Engineer: What is the target?

Analyst: A cyanobacterial protein containing a cyclic nucleotide-binding domain. The binder is a nanobody.

Engineer: Here is the target sequence: MNLLDTMRALASKGEVVTLRSGDVLFRSGEMGESMYGILEGTIRLTWTAKDGKEGHEDIKAGNVFGAGALVMDNHQRLGTATAAEDSRLIEMNREKFLFAMQEAPMFAVELLASVDERLRDIKLASS

And the starting nanobody: DVQLVESGGGLVQPGGSLRLSCAASESISGIDNLAWYRQGPGEQRELVAVIQDDGRTFYADSVKGRFTISRDNAKNMVYLLMSNLRPEDTAVYYCNRLMSRPWGQGTQVTVSS

Predicted structure:
């Protein structure tokens, strides 16, 4: 099972989130209890850097985001997630996340690969 | 709580087929996710297959294309049809609601050449 398939396999009814273009999923500084996988659409993550400049990352269907709030001690969202177009997401709470980490070992491997790919994209975008 | 009892395990030759059964003590209608797990000798228990209440199924890569999970809500049964069995499929197989405890005794499947 790939990352998104594992999230779908563990989903209960009502864990599909539908967003219209421009809808805010979560805001910077909020406590987070879930990560998300994108079934359809695009989510824009935005943040303010130390120098006051705005940064952003667009995450497209097939990818996941929001795991930081599940793993960091303060459980805070470091950026704001907004639907860049009409989107459908699968939500995974912390309980299901920890279950997947224990019972589906490839989930952890694929999550790390996803994070590394996003870090590489940020490095390549830096002039 | 729903009790789930596994049966149908046994000794089978490589390439053979076997159907495991899981009998529920109560109605399984409305249970979102039912699953089969397995634990091989000296291994950790792993998730093998999931079936959702809408009939959607998911499989571990090691069994995809060879195993089929199904549910019969009218009979309160969950099944695992295993085809083209390999020695590495040797394990105790467990049925449960996804993420639930405790585990039953399971049913032993042994694939021996």
């Amino acid at each position: 099972m790939n990352l998104l398939d594992t999230m779908r396999a563990l989903a209960s009814k009502g864990e599909v989130v539908t967003l219209r273009s421009g809808d805010v999923l979560f805001r910077s500084g909020e406590m987070g209890e879930s990560m998300y996988g994108i079934l359809e659409g695009t989510i824009r993550l935005t943040w303010t850097a130390k120098d006051g400049k705005e940064g952003h990352e667009d995450i497209k269907a097939g990818n996941v985001f929001g795991a930081g709030a599940l793993v960091m001690d303060n459980h805070q969202r470091l950026g704001t997630a907004t639907a860049a177009e009409d989107s459908r997401l699968i939500e995974m709470n912390r309980e299901k996340f920890l279950f997947a980490m224990q019972e589906a070992p490839m989930f952890a491997v694929e999550l790390l690969a996803s994070v590394d790919e996003r870090l590489r994209d940020i490095k390549l975008a830096s002039s | 709580d729903v009790q789930l009892v596994e049966s149908g395990g046994g000794l089978v030759q490589p390439g053979g087929s076997l159907r495991l059964s899981c009998a529920a003590s109560e109605s399984i209608s409305g249970i979102d996710n039912l699953a089969w797990y397995r634990q091989g000798p000296g291994e950790q228990r792993e998730l093998v297959a999931v079936i959702q209440d809408d009939g959607r199924t998911f499989y571990a890569d090691s069994v995809k294309g060879r195993f089929t999970i199904s549910r019969d809500n009218a009979k309160n049964m969950v099944y695992l049809l295993m085809s083209n069995l390999r020695p590495e499929d040797t394990a105790v197989y467990y049925c449960n609601r996804l993420m639930s405890r405790p585990w039953g005794q399971g049913t032993q499947v042994t694939v021996s050449s």

Where is the site?

Analyst: It spans the target's N-terminal stretch, M1 to K13, and a mostly helical patch from E95 to P105. Numbering is sequential along each chain, not by an antibody scheme. All structures and binding outcomes here are model predictions, not measurements.

Engineer: Does the binder edit L98V, in CDR3, hurt or help?

Analyst: It helps greatly in the prediction. Leucine packs against target L10 and F99, while valine keeps only L10. Contacts alone don't explain the gain; perhaps a side chain branched near the backbone fits better. This candidate becomes the parent.

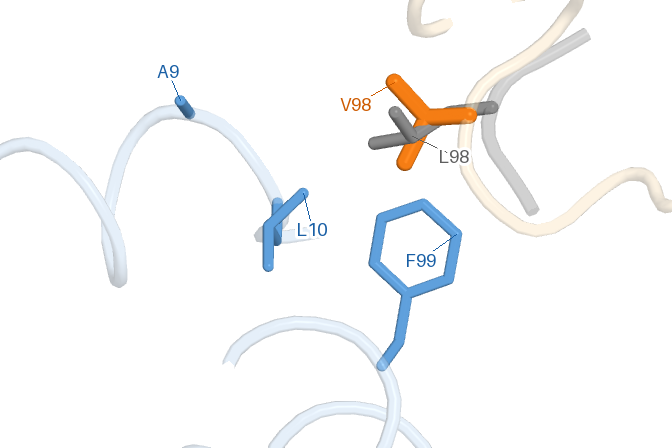
L98V near target A9, L10 and F99, with the old side chain gray, the new one orange and target residues blue. The close-ups each come from a single predicted structure, whose polar contacts are dashed; the text counts only contacts that most of the models share.

Engineer: Does Q52L/M99F weaken the interaction?

Analyst: Yes, the predicted weakening is severe. In the parent, CDR2's Q52 hydrogen-bonds to the target's R8 backbone, and CDR3's M99 lies against target E95, K96 and F99. Leucine cannot form that bond, and phenylalanine is stiffer than methionine. Either could matter, but the candidate has no reliable pose to inspect.

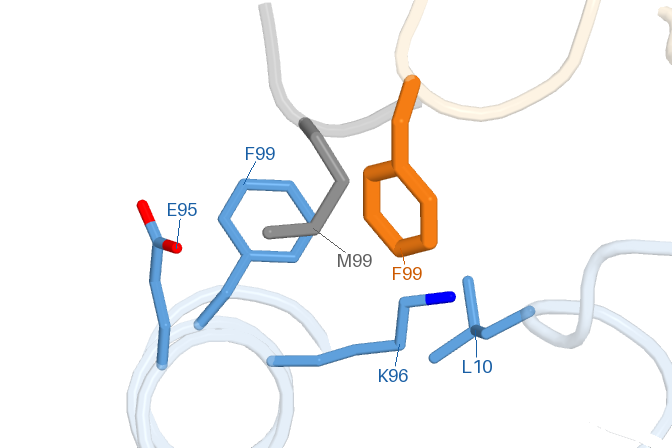
M99F with target L10, E95, K96 and F99.

Engineer: How does N33K, in CDR1, affect the favourability of binding?

Analyst: Computed favourability drops sharply. Asparagine hydrogen-bonds to the target's A11 backbone. Lysine reaches the backbones of R8, A9 and A11, but binder Q52 loses its bond to R8. The long, charged side chain may disturb its neighbour despite making more contacts itself.

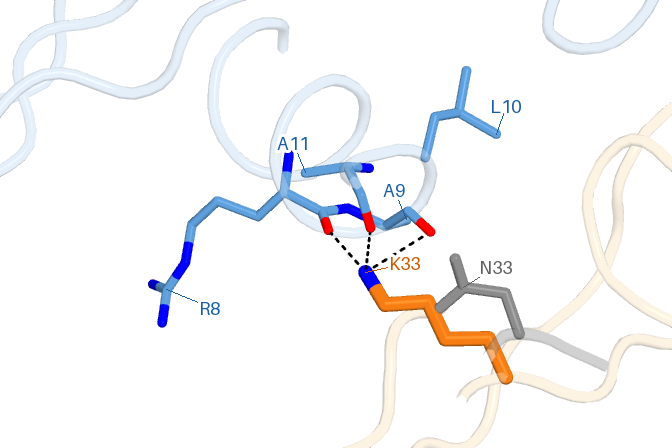
N33K beside target R8, A9, L10 and A11.

Engineer: True or false: Q52E/F58Y boosts affinity.

Analyst: False, predicted affinity falls. Glutamate only grazes target R8, lacking the amide that can donate a hydrogen bond to backbone. Tyrosine at 58, in CDR2, covers target M1, D5, R8 and A9 just as phenylalanine does. Binder R45 also loses its salt bridge to target E103. The edits' effects can't be separated.

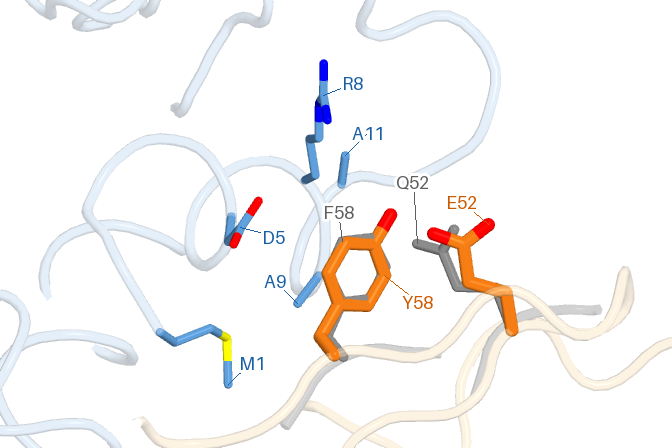
Q52E/F58Y with target M1, D5, R8, A9 and A11.

Engineer: How does M99Y stack up against the parent?

Analyst: Behind it on predicted binding. Tyrosine keeps target K96 and F99, adds packing and a hydrogen bond to the backbone at L10, and gives up E95. Flexible methionine probably follows this helical surface better than a rigid ring.

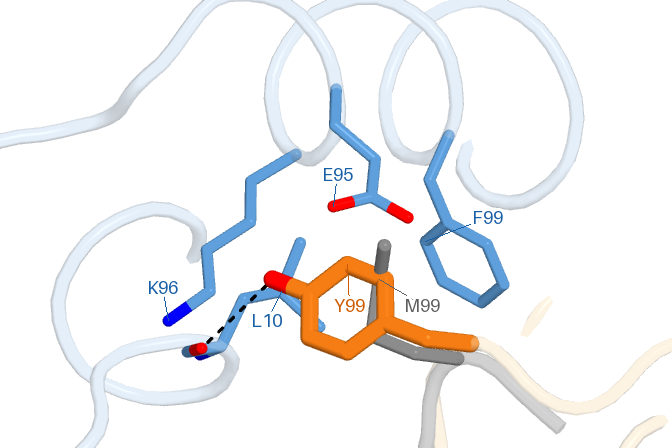
M99Y among target L10, E95, K96 and F99.

Engineer: With V50Y/Y59S, both in CDR2, would binding get stronger?

Analyst: No, it is expected to weaken greatly. The parent's V50 rests on target A9, and its Y59 makes a backbone-to-backbone hydrogen bond with target M1. Tyrosine may be too bulky against A9, but with paired edits and no dependable pose, that is conjecture.

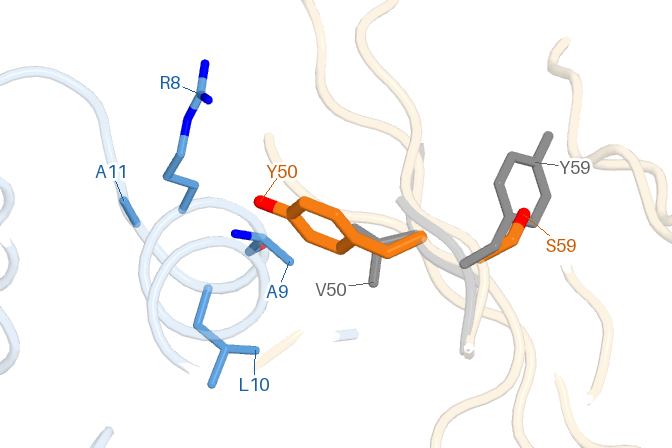
V50Y/Y59S laid onto the parent's pose, with target R8, A9, L10 and A11.

Engineer: Does Q52E/Y59R hurt or help?

Analyst: It hurts badly in the model, which finds no convincing placement. Glutamate again removes the amide that bonds to the target's R8 backbone, while arginine adds charge near target M1. Neither edit can be singled out.

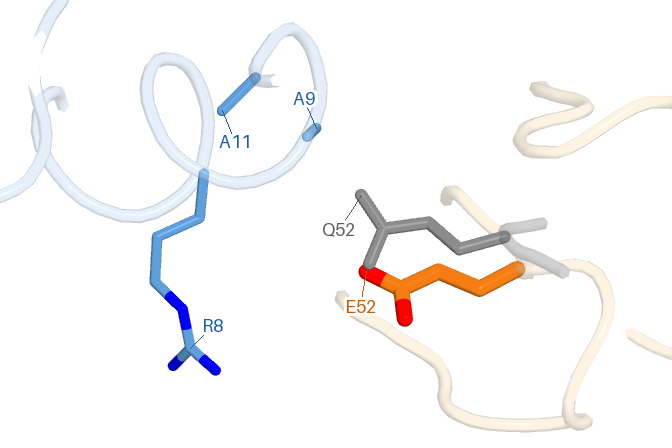
Q52E near target R8, A9 and A11.

Engineer: Does D32E/R56E weaken the interaction?

Analyst: No, the predicted interaction tightens. In CDR1, D32 hardly reaches target S12 and K13; the longer glutamate packs against S12 and hydrogen-bonds to it and to the K13 backbone. In CDR2, R56 puts positive charge beside target R8, whereas glutamate forms a salt bridge. Both are plausible contributors, and both carry forward into the new parent.

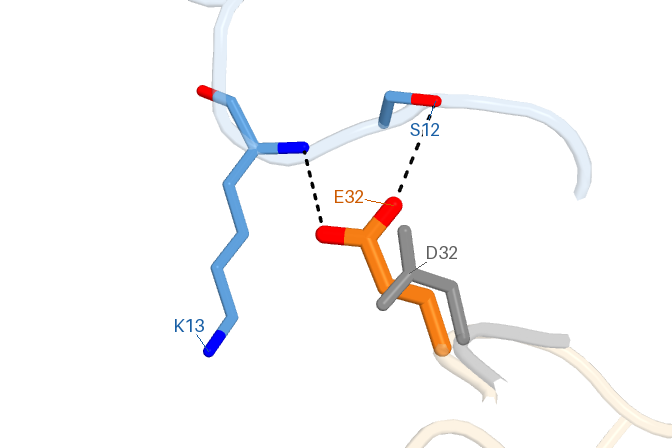
D32E beside target S12 and K13.

Engineer: How does N33G affect the favourability of binding?

Analyst: It is essentially unaffected in the prediction. Glycine gives up the hydrogen bond to target A11, while binder R101 gains one to target Q102. Position 33 seems to tolerate losing its side chain better than gaining lysine. The parent stays.

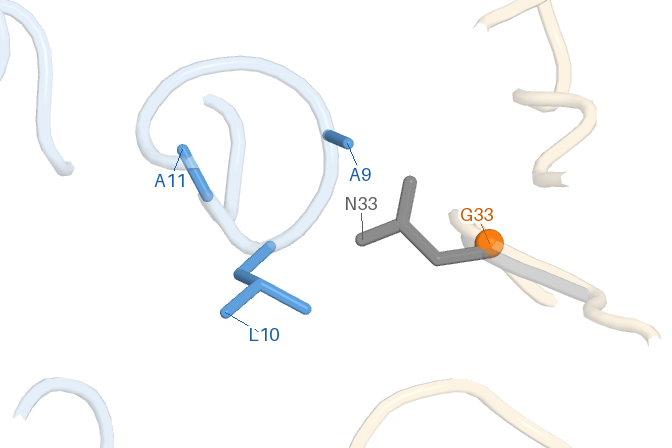
N33G with target A9, L10 and A11.

Engineer: True or false: I28L boosts affinity.

Analyst: False, computed affinity stays about level. Neither side chain at this CDR1 position makes lasting contact with the target, so I28 is retained.

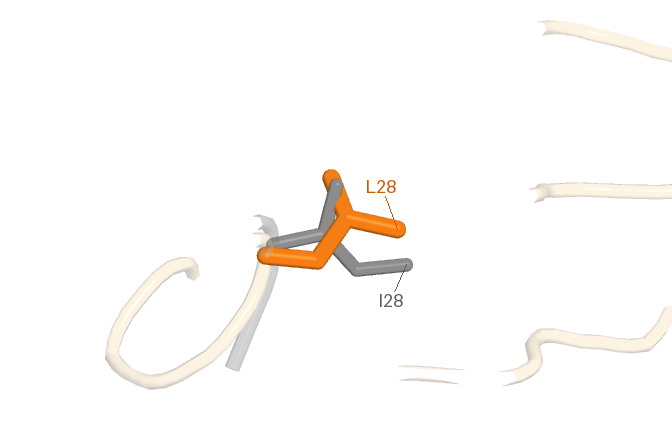
I28L, with no target residue close enough to draw.

Engineer: How does D53N/F58Y compare with the parent?

Analyst: It trails in predicted binding. Neutral asparagine loses the salt bridge from CDR2's D53 to target K13. Binder E56 also loses its bridge to R8, and E32 some of its hold on S12 and K13. Tyrosine keeps phenylalanine's contacts. The missing charge is a plausible cause, though F58Y now appears in two weaker candidates.

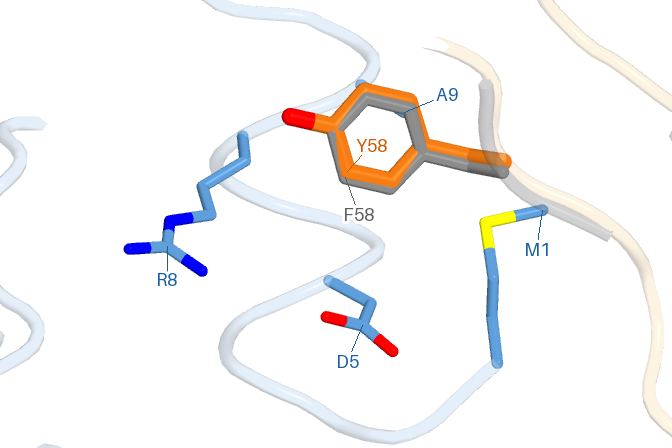
F58Y against target M1, D5, R8 and A9.

Engineer: Would V98N/R101K, both in CDR3, make binding stronger?

Analyst: No, modelled binding is much weaker. Polar asparagine loses valine's hydrophobic contact with target L10. Lysine trades arginine's salt bridge to target E103 for a hydrogen bond to Q102. Framework contacts shift too, with binder L47 losing its backbone bond to E103. Either edit could be responsible.

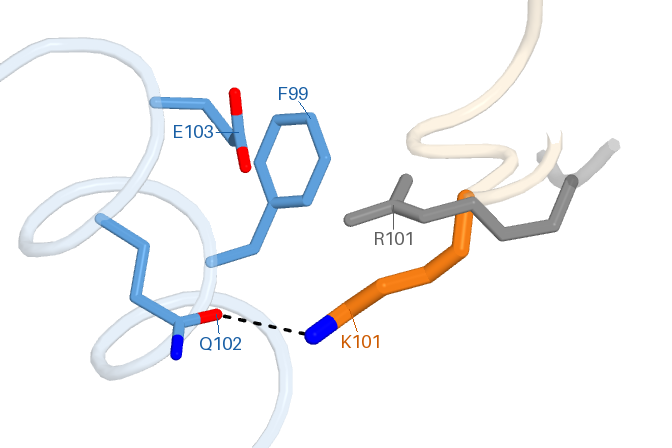
R101K near target F99, Q102 and E103.

Engineer: Does E56V/Y59M hurt or help?

Analyst: Neither, by prediction. Valine drops the salt bridge to target R8, and position 59 only brushes target M1 before and after. Binder L47 gains contact with M1. The bridge therefore looks dispensable, unless something compensates. The parent is unchanged.

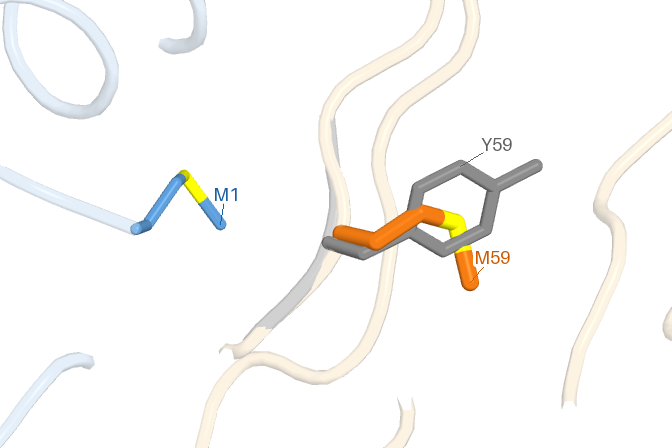
Y59M beside target M1.

Engineer: Does E32Q/F58I weaken the interaction?

Analyst: Yes, substantially, according to the model. Glutamine still packs against target S12 but loses the hydrogen bonds to S12 and K13. Isoleucine touches the same residues as phenylalanine, though perhaps less snugly without a flat ring. Binder Y37, E46 and L47 also lose contacts with target F99, P105 and E103, respectively. Neither edit is isolated.

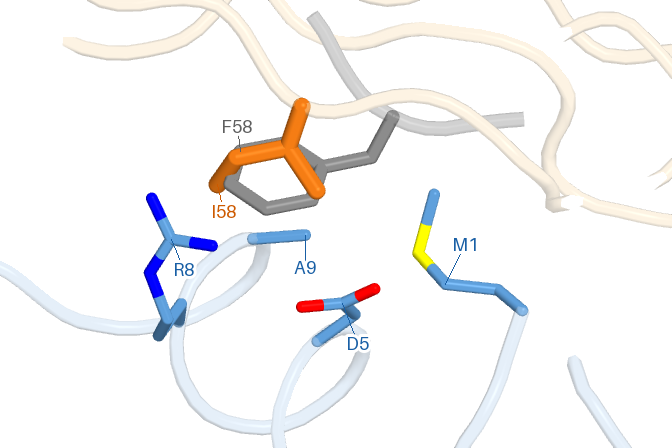
F58I with target M1, D5, R8 and A9.

Engineer: How does F58N affect the favourability of binding?

Analyst: Predicted favourability falls steeply, and no trustworthy pose emerges. Phenylalanine spans target M1, D5, R8 and A9, a surface that small, polar asparagine probably cannot cover. This time the loss belongs to position 58 alone.

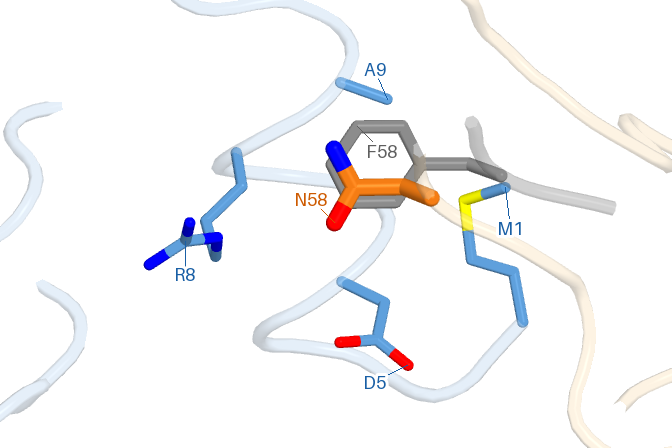
F58N near target M1, D5, R8 and A9.

Engineer: True or false: V98I/S100A boosts affinity.

Analyst: True, predicted affinity rises. Isoleucine keeps target L10 and also reaches F99, combining valine's branching with leucine's reach. Position 100, also in CDR3, has no stable target contact either way. That points to isoleucine, although alanine could act through the loop's shape. Both edits are kept.

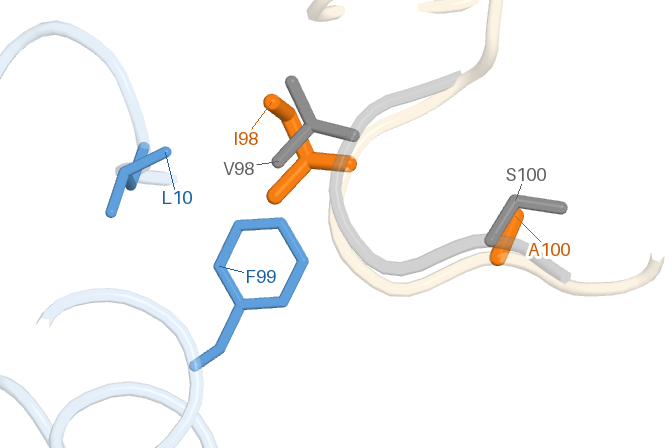
V98I/S100A with target L10 and F99.

Engineer: Which design is best overall?

Analyst: That candidate, carrying D32E/R56E/L98I/S100A relative to the start. Its predicted binding is far better, and its interface is modelled with confidence.

Its sequence is: DVQLVESGGGLVQPGGSLRLSCAASESISGIENLAWYRQGPGEQRELVAVIQDDGETFYADSVKGRFTISRDNAKNMVYLLMSNLRPEDTAVYYCNRIMARPWGQGTQVTVSS

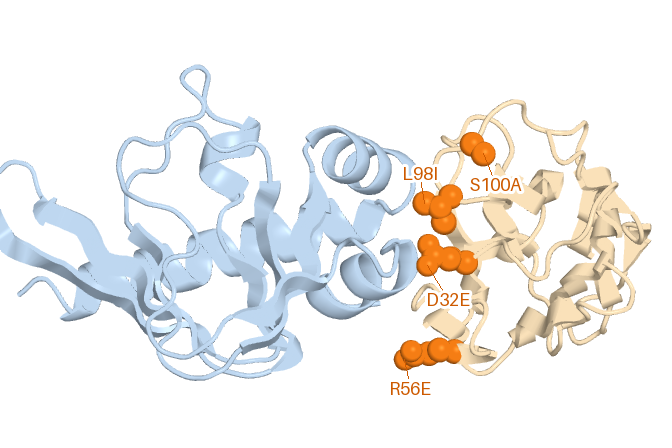
The final complex, with the target pale blue, the binder pale orange and side chains that differ from the start as orange spheres.

Engineer: So what does this target want from a binder?

Analyst: The predictions favor hydrophobic coverage of both patches. That means binder F58 over target M1, D5, R8 and A9, isoleucine or valine at 98 against L10, and flexible M99 along E95, K96 and F99. Framework residues Y37, R45, E46 and L47 add contacts around target F99, E103 and P105.

They also favor acidic E32 and D53 facing target S12 and K13, Q52's amide at the R8 backbone, compact V50 against A9 and R101 near E103, though that evidence comes from paired edits. Beside target R8, the better designs have an acidic or neutral residue at 56.

The clearest things to avoid are lysine at 33, asparagine at 58 and tyrosine at 99. Extra contacts alone do not guarantee better predicted binding.